# Designing an Antibody Fv Against a DUF448 Domain-Containing Protein

The target is the DUF448 domain-containing protein from an Actinomycetota bacterium.

Target sequence: MTSSADLSASPTRTCVGCRTAAPQNQLLRVVLIADAVVPDLQLRQSGRGAYLHRSTACIDRAIQRRSLNRALQAQSQLNYDQLLALTSSFISPQA

Starting antibody Fv (VH and VL): VH: EVQLVESGGGLVQPGGSLRLSCATSGYDTEPYLTHWVRQAPGKGLEWVASIDLDDPETNYNQRFKGRFTISLDKSKRTAYLQMNSLRAEDTAVYYCASLAVLGTKYWGQGTLVTVSS VL: DIQMTQSPSSLSASVGDRVTITCRASQSKSNDIGNYEHWYQQKPGKAPKVLISYAKILQSGVPSRFSGSGSGTDFTLTISSLQPEDFATYYCQHVLDGRATFGQGTKVEIK

Predicted structure:
Amino acid sequence: MTSSADLSASPTRTCVGCRTAAPQNQLLRVVLIADAVVPDLQLRQSGRGAYLHRSTACIDRAIQRRSLNRALQAQSQLNYDQLLALTSSFISPQA
Amino acid sequence: EVQLVESGGGLVQPGGSLRLSCATSGYDTEPYLTHWVRQAPGKGLEWVASIDLDDPETNYNQRFKGRFTISLDKSKRTAYLQMNSLRAEDTAVYYCASLAVLGTKYWGQGTLVTVSS
Amino acid sequence: DIQMTQSPSSLSASVGDRVTITCRASQSKSNDIGNYEHWYQQKPGKAPKVLISYAKILQSGVPSRFSGSGSGTDFTLTISSLQPEDFATYYCQHVLDGRATFGQGTKVEIK
């Protein structure tokens, strides 16, 4: 009866950056507000969301492959300033 | 630290072939795409091809269509550029470079390819 | 593919000068024009070094005298007070969907 991953009790989501599945509590949710990609750190924003590992590599990948445009069904050029600014809070060497 | 090392450059006659290698060493979970970029003597940078390290899709500069092929051996963490039907204008330093944290952050030292009769 | 046109191709300036380099992205048939432009510095005999990402974000370790601005099709790299170590060639680059395009470069020479 023991769950092999108590941290994985949350729903499984796919990171749009690397396209691998992970528990939602290990991922950053983002939403589209107007043309801005906005981090939803408290999981409180309504609307279509997309999920990313909390890493600059996955964020860069999502932007560079236009994964966020597709996942959020955007019709225009997106503003990534807030998402990119958040990457400074991931400050640890990629280890 | 991530390090990229190119090899396989050299002197080759027009019409010849050469295979370049780009070996990756060090901690490398950050890079997700490898480019080949070349620079002819005294000229600017020119993108050649890329391969996605996670989903090995390839992309090519149409200028080299049909002559150059990029590939990846994941087990050796090595990308390759097969260059066929080489011409004098292909003479350049060829860099491999990895797209990673906010840009093309990791670059090799370059390997010189000289195409001369 | 997107074409990147840099201006000027070369310039001479004195230490302390403000230097401005511009880059224009060609119109695309798709909606892939955006803030996907990066700026690189290359010194002779060395591989390029990324300075600014996504038009505006200064890379770690890059002096604050470097800045970037612009969006859409027009992008600018500014060096607010040129230093001797800034003598180099600068490139803009568009990177999206696994494809890249470099501008032709701007050589900055010290008078």
């Amino acid at each position: 009866m023991t769950s092999s991953a108590d941290l994985s009790a949350s729903p499984t989501r796919t990171c749009v950056g690397c396209r691998t599945a992970a528990p939602q509590n290990q991922l950053l949710r983002v939403v589209l507000i107007a043309d801005a990609v906005v981090p939803d750190l408290q999981l409180r924003q309504s609307g279509r969301g997309a999920y990313l590992h909390r890493s600059t590599a996955c964020i860069d990948r999502a932007i560079q492959r236009r994964s966020l445009n597709r996942a959020l069904q955007a019709q225009s050029q997106l503003n990534y300033d807030q998402l990119l600014a958040l990457t400074s809070s991931f400050i640890s060497p990629q280890a | 630290e991530v390090q990229l090392v190119e090899s396989g450059g050299g002197l080759v006659q027009p019409g010849g072939s050469l295979r370049l290698s780009c070996a990756t060493s060090g901690y490398d979970t950050e890079p997700y795409l490898t480019h080949w970029v070349r620079q002819a003597p005294g000229k600017g940078l020119e993108w050649v091809a890329s391969i996605d390290l996670d989903d090995p899709e390839t992309n090519y500069n149409q200028r080299f269509k049909g002559r150059f092929t990029i590939s990846l051996d994941k087990s050796k963490r090595t990308a390759y550029l097969q260059m066929n039907s080489l011409r004098a204008e292909d003479t350049a330093v060829y860099y491999c470079a990895s797209l990673a944290v906010l840009g093309t952050k990791y670059w090799g030292q370059g390997t010189l390819v000289t195409v001369s009769s | 593919d997107i074409q990147m046109t840099q201006s000027p191709s070369s310039l001479s300036a004195s230490v302390g000068d403000r230097v401005t380099i511009t880059c224009r992205a060609s119109q695309s048939k798709s909606n892939d024009i955006g803030n996907y432009e990066h700026w690189y510095q290359q010194k002779p005999g060395k591989a390029p070094k990324v300075l600014i990402s996504y038009a505006k974000i200064l890379q770690s370790g890059v002096p604050s005298r470097f800045s970037g601005s612009g969006s859409g099709t027009d992008f600018t790299l500014t060096i607010s007070s040129l230093q001797p170590e800034d003598f180099a060639t600068y490139y803009c680059q568009h990177v999206l969907d696994g494809r890249a395009t470099f501008g032709q470069g701007t050589k900055v020479e010290i008078k």

The structures and binding effects described here all came from computation; none was measured.

## VH D52S / VL Y54M

Our calculations indicated that the VH D52S/VL Y54M double mutant, compared with the starting design as the first baseline, strongly disfavored complex formation with the target. The baseline was kept. Residues are numbered sequentially along each chain. In the baseline, VH D52 in CDR-H2 formed a salt bridge with target R65, while VL Y54 in CDR-L2 hydrogen-bonded to target D60 and Q64 and lay against L84. The model could not place the mutant reliably, so its new contacts are unknown. A likely reason is that serine, small and uncharged, offered R65 little, and that methionine could not replace the tyrosine's hydrogen bonds. The two effects cannot be separated.

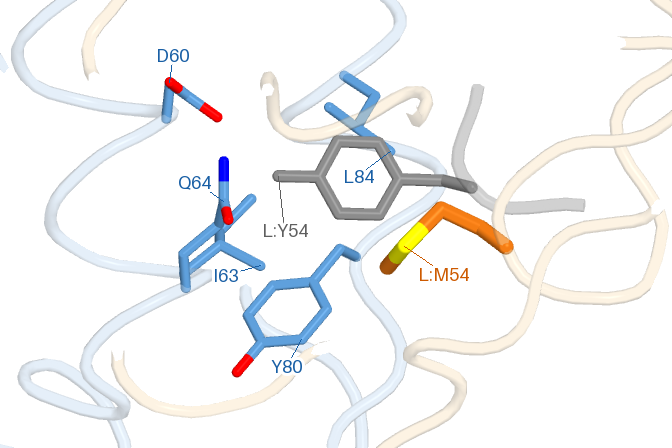
VL Y54M in close-up, with the old side chain in gray, the new one in orange and target residues D60, I63, Q64, Y80 and L84 in blue. These views use one predicted model apiece and draw its polar contacts as dashes; the discussion ignores those that don't recur across predictions.

## VH L102K / VL N31D

Predicted binding strength for the VH L102K/VL N31D mutant seemed lower than for the baseline, which stayed in place. VH L102, in CDR-H3, had made a hydrogen bond to target D60 through its backbone. VL N31, in CDR-L1, had no lasting contact with the target. Neither new side chain was placed with confidence, so the contacts cannot explain the loss. One tentative inference is that a charged lysine was a poor substitute for a hydrophobic leucine, even with an acidic residue nearby.

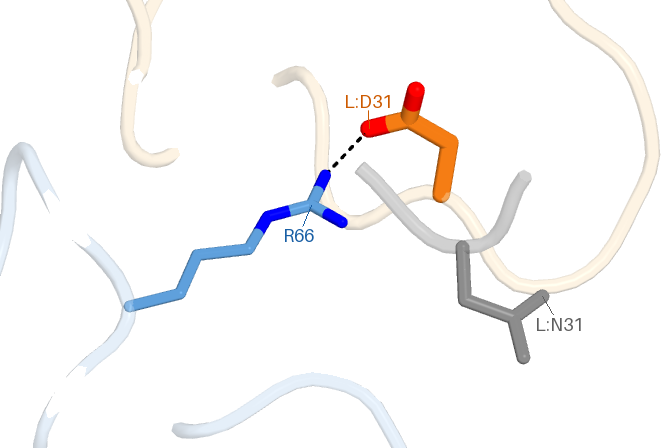
VL N31D in close-up, with target residue R66.

## VL L96R / VL D97Y

Scored by computation, the VL L96R/D97Y mutant drew a verdict of predicted loss, and the baseline was retained. Both positions are in CDR-L3. L96 had only brushed target I63, Q64 and R66, and R96 did little more, grazing I63 and Q64. D97 had paired backbone to backbone with Q64 and rested on R66. Y97 kept a backbone hydrogen bond to Q64 and spread over I63, R66 and Y80. That broader contact did not rescue the mutant, perhaps because R96 brought positive charge close to the target's own R66.

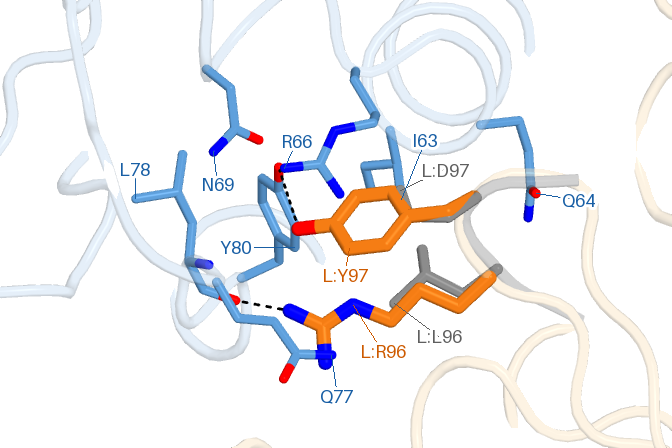
VL D97Y and L96R in close-up, with the old binder laid onto the new pose and target residues including I63, Q64, R66 and Y80.

## VL V95G / VL D97W

What the VL V95G/D97W mutant did to predicted binding was leave it about as it was, so the baseline did not change. V95, also in CDR-L3, had reached target Q64 with a backbone hydrogen bond, and G95 kept it. W97 preserved the backbone pairing with Q64, added a side-chain hydrogen bond to the backbone of I63, and covered R65 and R66. Backbone bonds can outlast a change of side chain, which may be why little was lost. The tryptophan's extra contacts brought no predicted advantage.

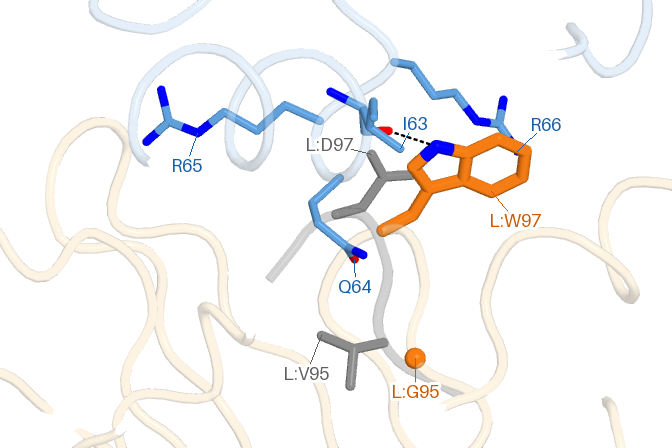
VL D97W and V95G in close-up, with target residues I63, Q64, R65 and R66.

## VH Y27N / VH D52R

For the VH Y27N/D52R mutant, predicted binding to the target was far lower, and the baseline stood. Y27, in CDR-H1, had made no steady contact with the target. D52 had held its salt bridge with target R65. The mutant's pose was too uncertain to interpret. The likeliest problem was charge: arginine at position 52 would face R65 with a like charge where there had been an opposite one. The contribution of Y27N remains unknown.

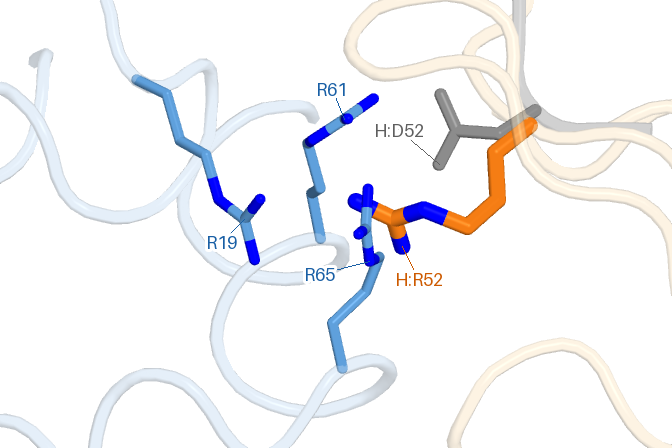
VH D52R in close-up, with the variant laid onto the earlier design's pose and target residues R19, R61 and R65.

## VH T29Y / VH L102K

Our calculations indicated that the VH T29Y/L102K mutant disfavored complex formation with the target, so the baseline was not replaced. In CDR-H1, neither T29 nor Y29 engaged the target steadily. In CDR-H3, K102 gave up the leucine's backbone hydrogen bond to target D60 and only grazed A57. On the light chain, Y36 lost its packing against Y80, and Y54 lost its hydrogen bond to Q64. Lysine's charge may again have suited this position less well than leucine's hydrophobic side chain, although T29Y was not tested alone.

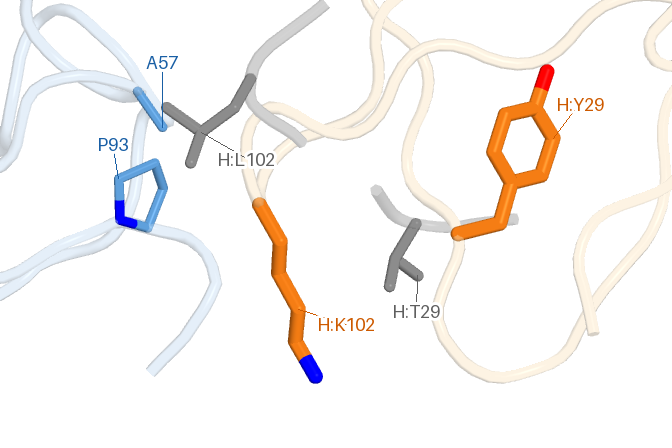
VH L102K and T29Y in close-up, with the old binder laid onto the new pose and target residues A57 and P93.

## VH Y27K / VL G34S

Predicted binding strength for the VH Y27K/VL G34S mutant seemed about level with the baseline, which was kept. Neither position, in CDR-H1 and CDR-L1 respectively, had a steady target contact before or after replacement. The changes lay elsewhere in VL: D32 gained a backbone hydrogen bond to target Q77, N35 settled against Y80, and K56 formed a salt bridge with D81. Meanwhile Y36 lost Y80, and Y54 lost its hydrogen bond to Q64. These gains and losses may have roughly balanced.

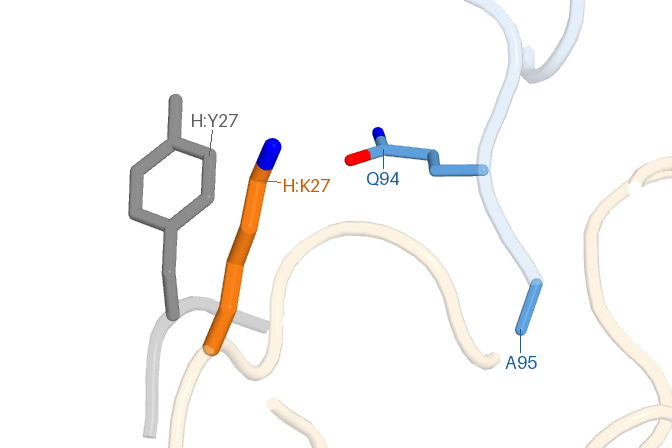
VH Y27K in close-up, with target residues Q94 and A95.

## VH Y27H / VH D55P

Scored by computation, the VH Y27H/D55P mutant drew a verdict of neutral, as predicted binding was about the same. The baseline remained. Position 27 was again without steady contact. In CDR-H2, D55 had formed a salt bridge with target R19, whereas P55 merely lay against that arginine. An uncharged proline cannot replace the salt bridge, but new contacts in VL may have compensated: D32 bridged to R66, K56 bridged to D81, and Y36 hydrogen-bonded to the backbone of I63 while losing its packing on Y80.

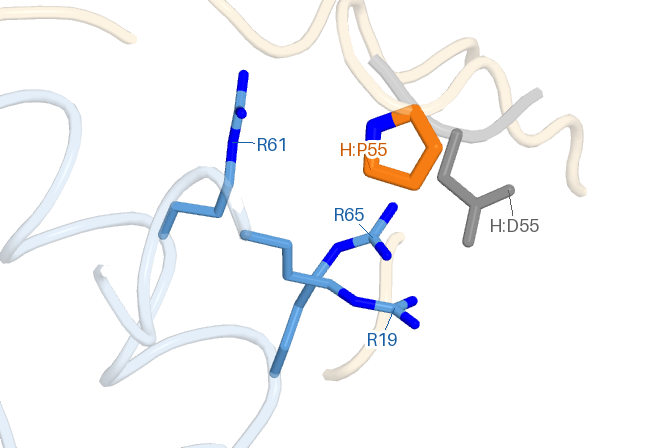
VH D55P in close-up, with target residues R19, R61 and R65.

## VL N35Y / VL K56H

What the VL N35Y/K56H mutant did to predicted binding was leave it roughly unchanged, and the baseline was not updated. N35, in CDR-L1, had no steady contact. Y35 gained many, lying against target N79, Y80 and L84 and hydrogen-bonding to D81 and to the backbone of Y80. Position 56, in CDR-L2, stayed idle. Other VL contacts were traded: Y36 moved from Y80 to Q64 and the backbone of I63, Y54 lost its hydrogen bond to Q64, and D97 left R66. The losses may have offset what the large aromatic side chain added.

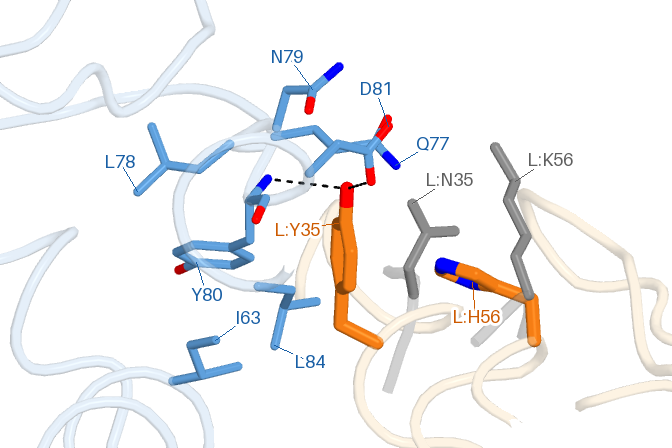
VL N35Y and K56H in close-up, with target residues including I63, N79, Y80, D81 and L84.

## VH D52K / VL L96E

For the VH D52K/VL L96E mutant, predicted binding to the target was far lower, and the baseline was left alone. Neither replacement could be placed reliably. D52 had formed a salt bridge with target R65, and lysine would instead set two positive charges near each other. L96 had touched I63, Q64 and R66 only lightly. Glutamate might have been expected to suit R66, but it also removed a hydrophobic side chain. The pairing does not show which replacement did more harm.

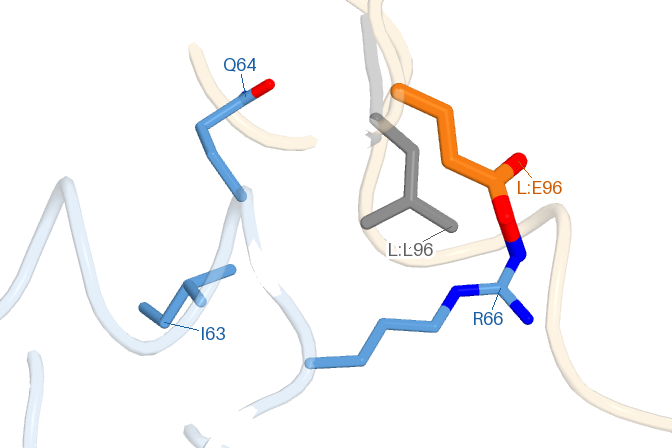
VL L96E in close-up, with target residues I63, Q64 and R66.

## VH E30D / VH D52F

Our calculations indicated that the VH E30D/D52F mutant favored complex formation with the target, and it became the new baseline. In CDR-H1, E30 had made no steady contact, and D30 only skimmed target R61. In CDR-H2, F52 exchanged the salt bridge with R65 for packing against the same residue. In VL, D32 gained a salt bridge with R66 and K56 one with D81, while D97 lost its packing on R66. Phenylalanine's broad aromatic surface may have suited the arginine without needing a charge, but the two replacements were never separated.

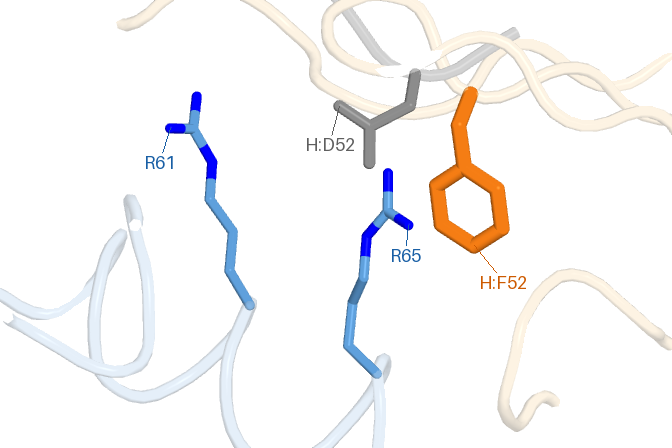
VH D52F in close-up, with target residues R61 and R65.

## VL L96Y / VL D97G

Predicted binding strength for the VL L96Y/D97G mutant seemed about level with the new baseline, which was kept. L96 now packed against target Q64 and R66. Y96 covered I63 and R66 and hydrogen-bonded to N69. G97 retained the backbone pairing with Q64. Elsewhere, VH E57 gained a salt bridge with R66, while VL D32 and K56 lost theirs with R66 and D81. Tyrosine probably served at position 96 because it, too, offers a sizeable, uncharged surface.

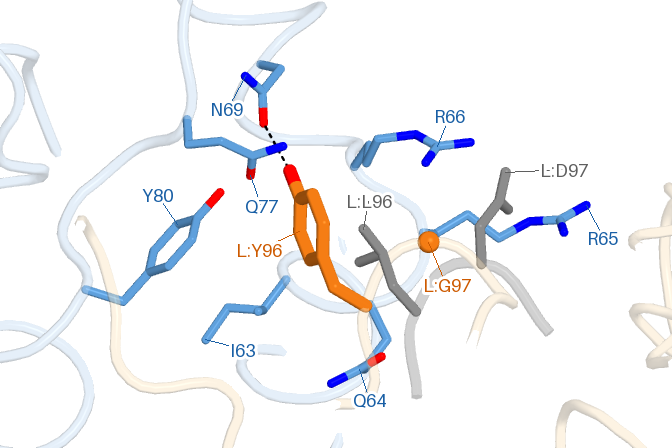
VL L96Y and D97G in close-up, with target residues including I63, Q64, R66 and N69.

## VL N35D / VL L96Q

Scored by computation, the VL N35D/L96Q mutant drew a verdict of large predicted loss, so the baseline held. N35 had just touched target D81, and L96 had packed against Q64 and R66. Neither new side chain was confidently placed. Two causes are plausible: aspartate brought negative charge towards D81, and glutamine replaced a hydrophobic side chain with a polar one. The result cannot be assigned to either.

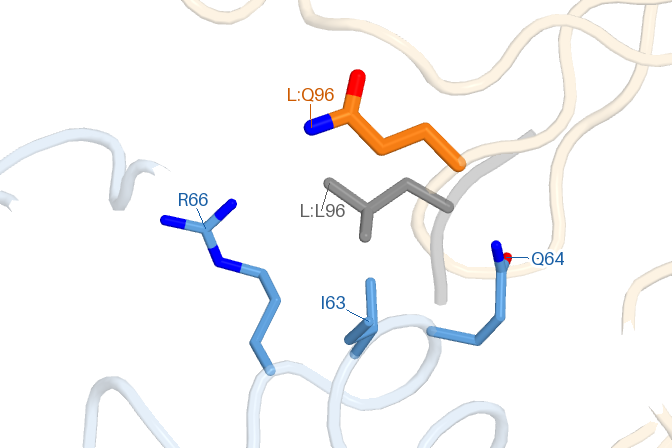
VL L96Q in close-up, with target residues I63, Q64 and R66.

## VL G34R / VL D97G

What the VL G34R/D97G mutant did to predicted binding was weaken it, and the baseline was unchanged. G34 had made no steady contact, whereas R34 formed a salt bridge with target D81. However, K56 lost its own salt bridge with D81, and L96 lost its packing on Q64. G97 kept its backbone bonding to Q64. The arginine may therefore have replaced one favorable charge pair with another rather than adding one.

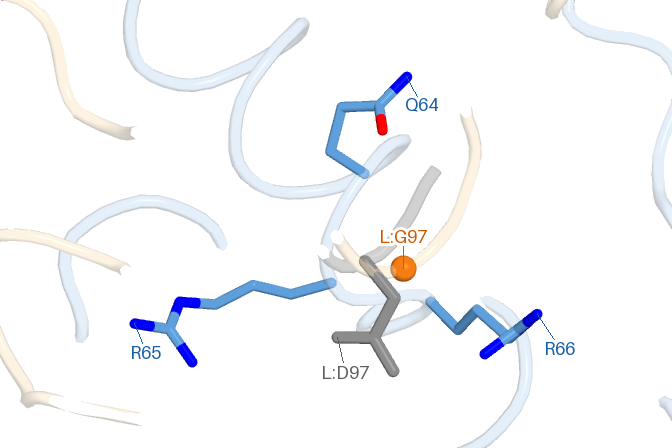
VL D97G in close-up, with target residues Q64, R65 and R66.

## VH Y32V / VH D55N

For the VH Y32V/D55N mutant, predicted binding to the target was lower, and the baseline was retained. Y32, in CDR-H1, had hydrogen-bonded to target D60 and packed against D60, R61 and Q64. V32 still met D60 and R61 but lost the hydrogen bond and Q64. D55 had formed a salt bridge with R19, while N55 only grazed R65. Valine is smaller and cannot hydrogen-bond through its side chain, and asparagine carries no charge, so both replacements may have contributed.

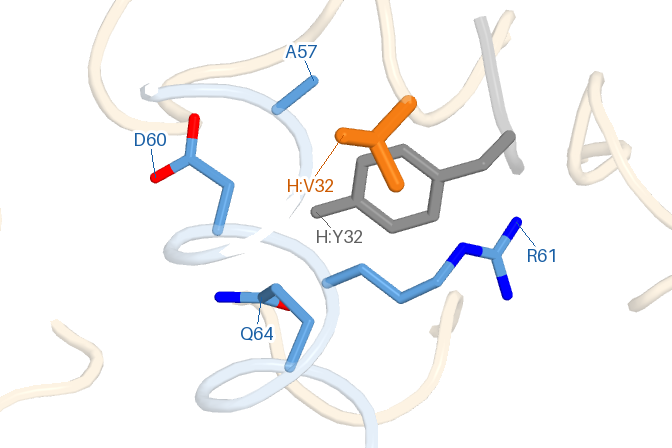
VH Y32V in close-up, with target residues A57, D60, R61 and Q64.

## VL K56T / VL D97Y

Our calculations indicated that the VL K56T/D97Y mutant disfavored complex formation with the target, leaving the baseline in place. T56 lost the lysine's salt bridge with target D81, as expected for an uncharged side chain. Y97 packed against Q64 and R66 and kept a backbone hydrogen bond to Q64. The whole pose also shifted. VH F52 reached Q64, VL Y36 reached L84 and VL I57 reached I91, but VL D32 lost R66, and VL Y54 lost I63 and its hydrogen bond to Q64. With so much movement, no single cause stands out.

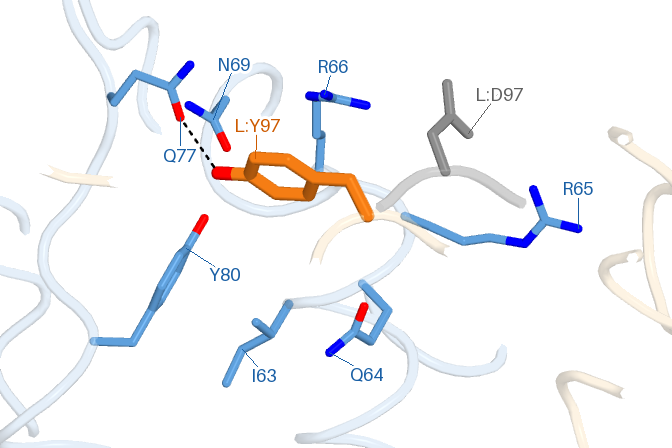
VL D97Y in close-up, with target residues including I63, Q64, R65, R66 and Y80.

## VH D55E / VH V101G

Predicted binding strength for the VH D55E/V101G mutant seemed higher than for the baseline, and the mutant replaced it. E55 preserved the salt bridge with target R19, as its matching negative charge would allow. In CDR-H3, V101 had packed against T56, while G101 only lightly touched T56, A57 and D60. These contacts do not explain the gain, and the pair leaves open which replacement produced it.

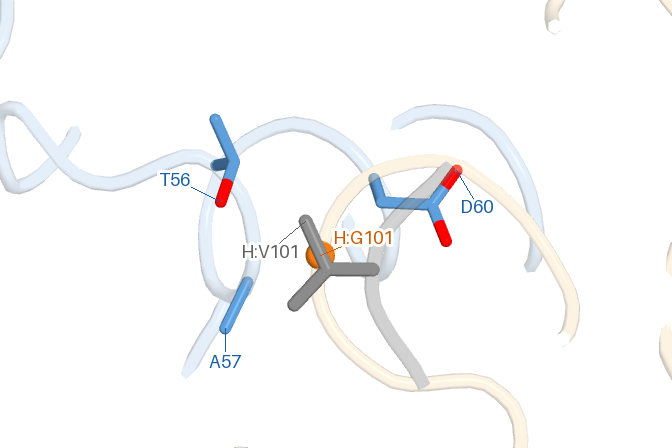
VH V101G in close-up, with target residues T56, A57 and D60.

## The Final Design

This last mutant was the best design overall. It carried VH E30D, D52F, D55E and V101G, and was predicted to bind far better than the starting design, with moderate confidence in its modelled interface.

Final antibody Fv (VH and VL): VH: EVQLVESGGGLVQPGGSLRLSCATSGYDTDPYLTHWVRQAPGKGLEWVASIFLDEPETNYNQRFKGRFTISLDKSKRTAYLQMNSLRAEDTAVYYCASLAGLGTKYWGQGTLVTVSS VL: DIQMTQSPSSLSASVGDRVTITCRASQSKSNDIGNYEHWYQQKPGKAPKVLISYAKILQSGVPSRFSGSGSGTDFTLTISSLQPEDFATYYCQHVLDGRATFGQGTKVEIK

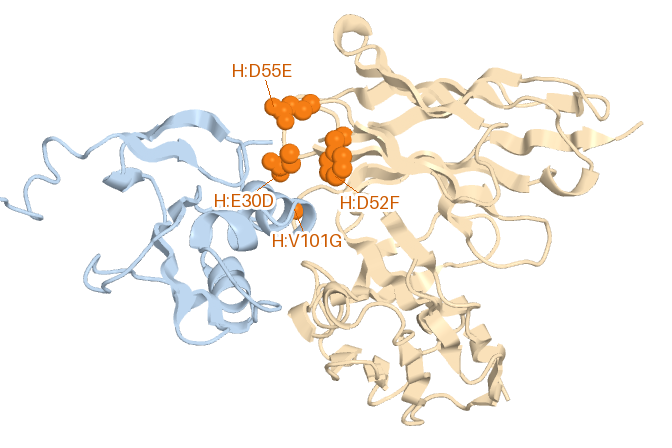
The whole final complex, with the target in pale blue, the binder in pale orange and the side chains that differ from the start as orange spheres.

## What This Target Wants from a Binder

The predictions favor a binder that answers the target's arginines. VH D54 met R61, VH E55 met R19, VH E57 met R65, and VL D32 met R66. At VH 55, an acid was the safest choice: glutamate was in a winning pair, proline was neutral, and asparagine was in a losing one. VH 52 favored aromatic phenylalanine against R65, while serine, arginine and lysine all appeared in heavily losing pairs.

Around D60 and Q64, the predictions favor tyrosines that can both pack and hydrogen-bond, at VH 32 and VL 54. Leucine seemed best kept at VH 102, since lysine lost with two different partners. VL 96 favored leucine or tyrosine over arginine, glutamate or glutamine. VL K56 suited D81, although its salt bridge was not indispensable.

VL 95 and 97 worked largely through their backbones, so larger side chains at 97 brought no predicted gain. The main things to avoid are positive charge facing the arginines and polar replacements at hydrophobic contacts. Because every mutant carried two replacements, these remain leanings, not proofs.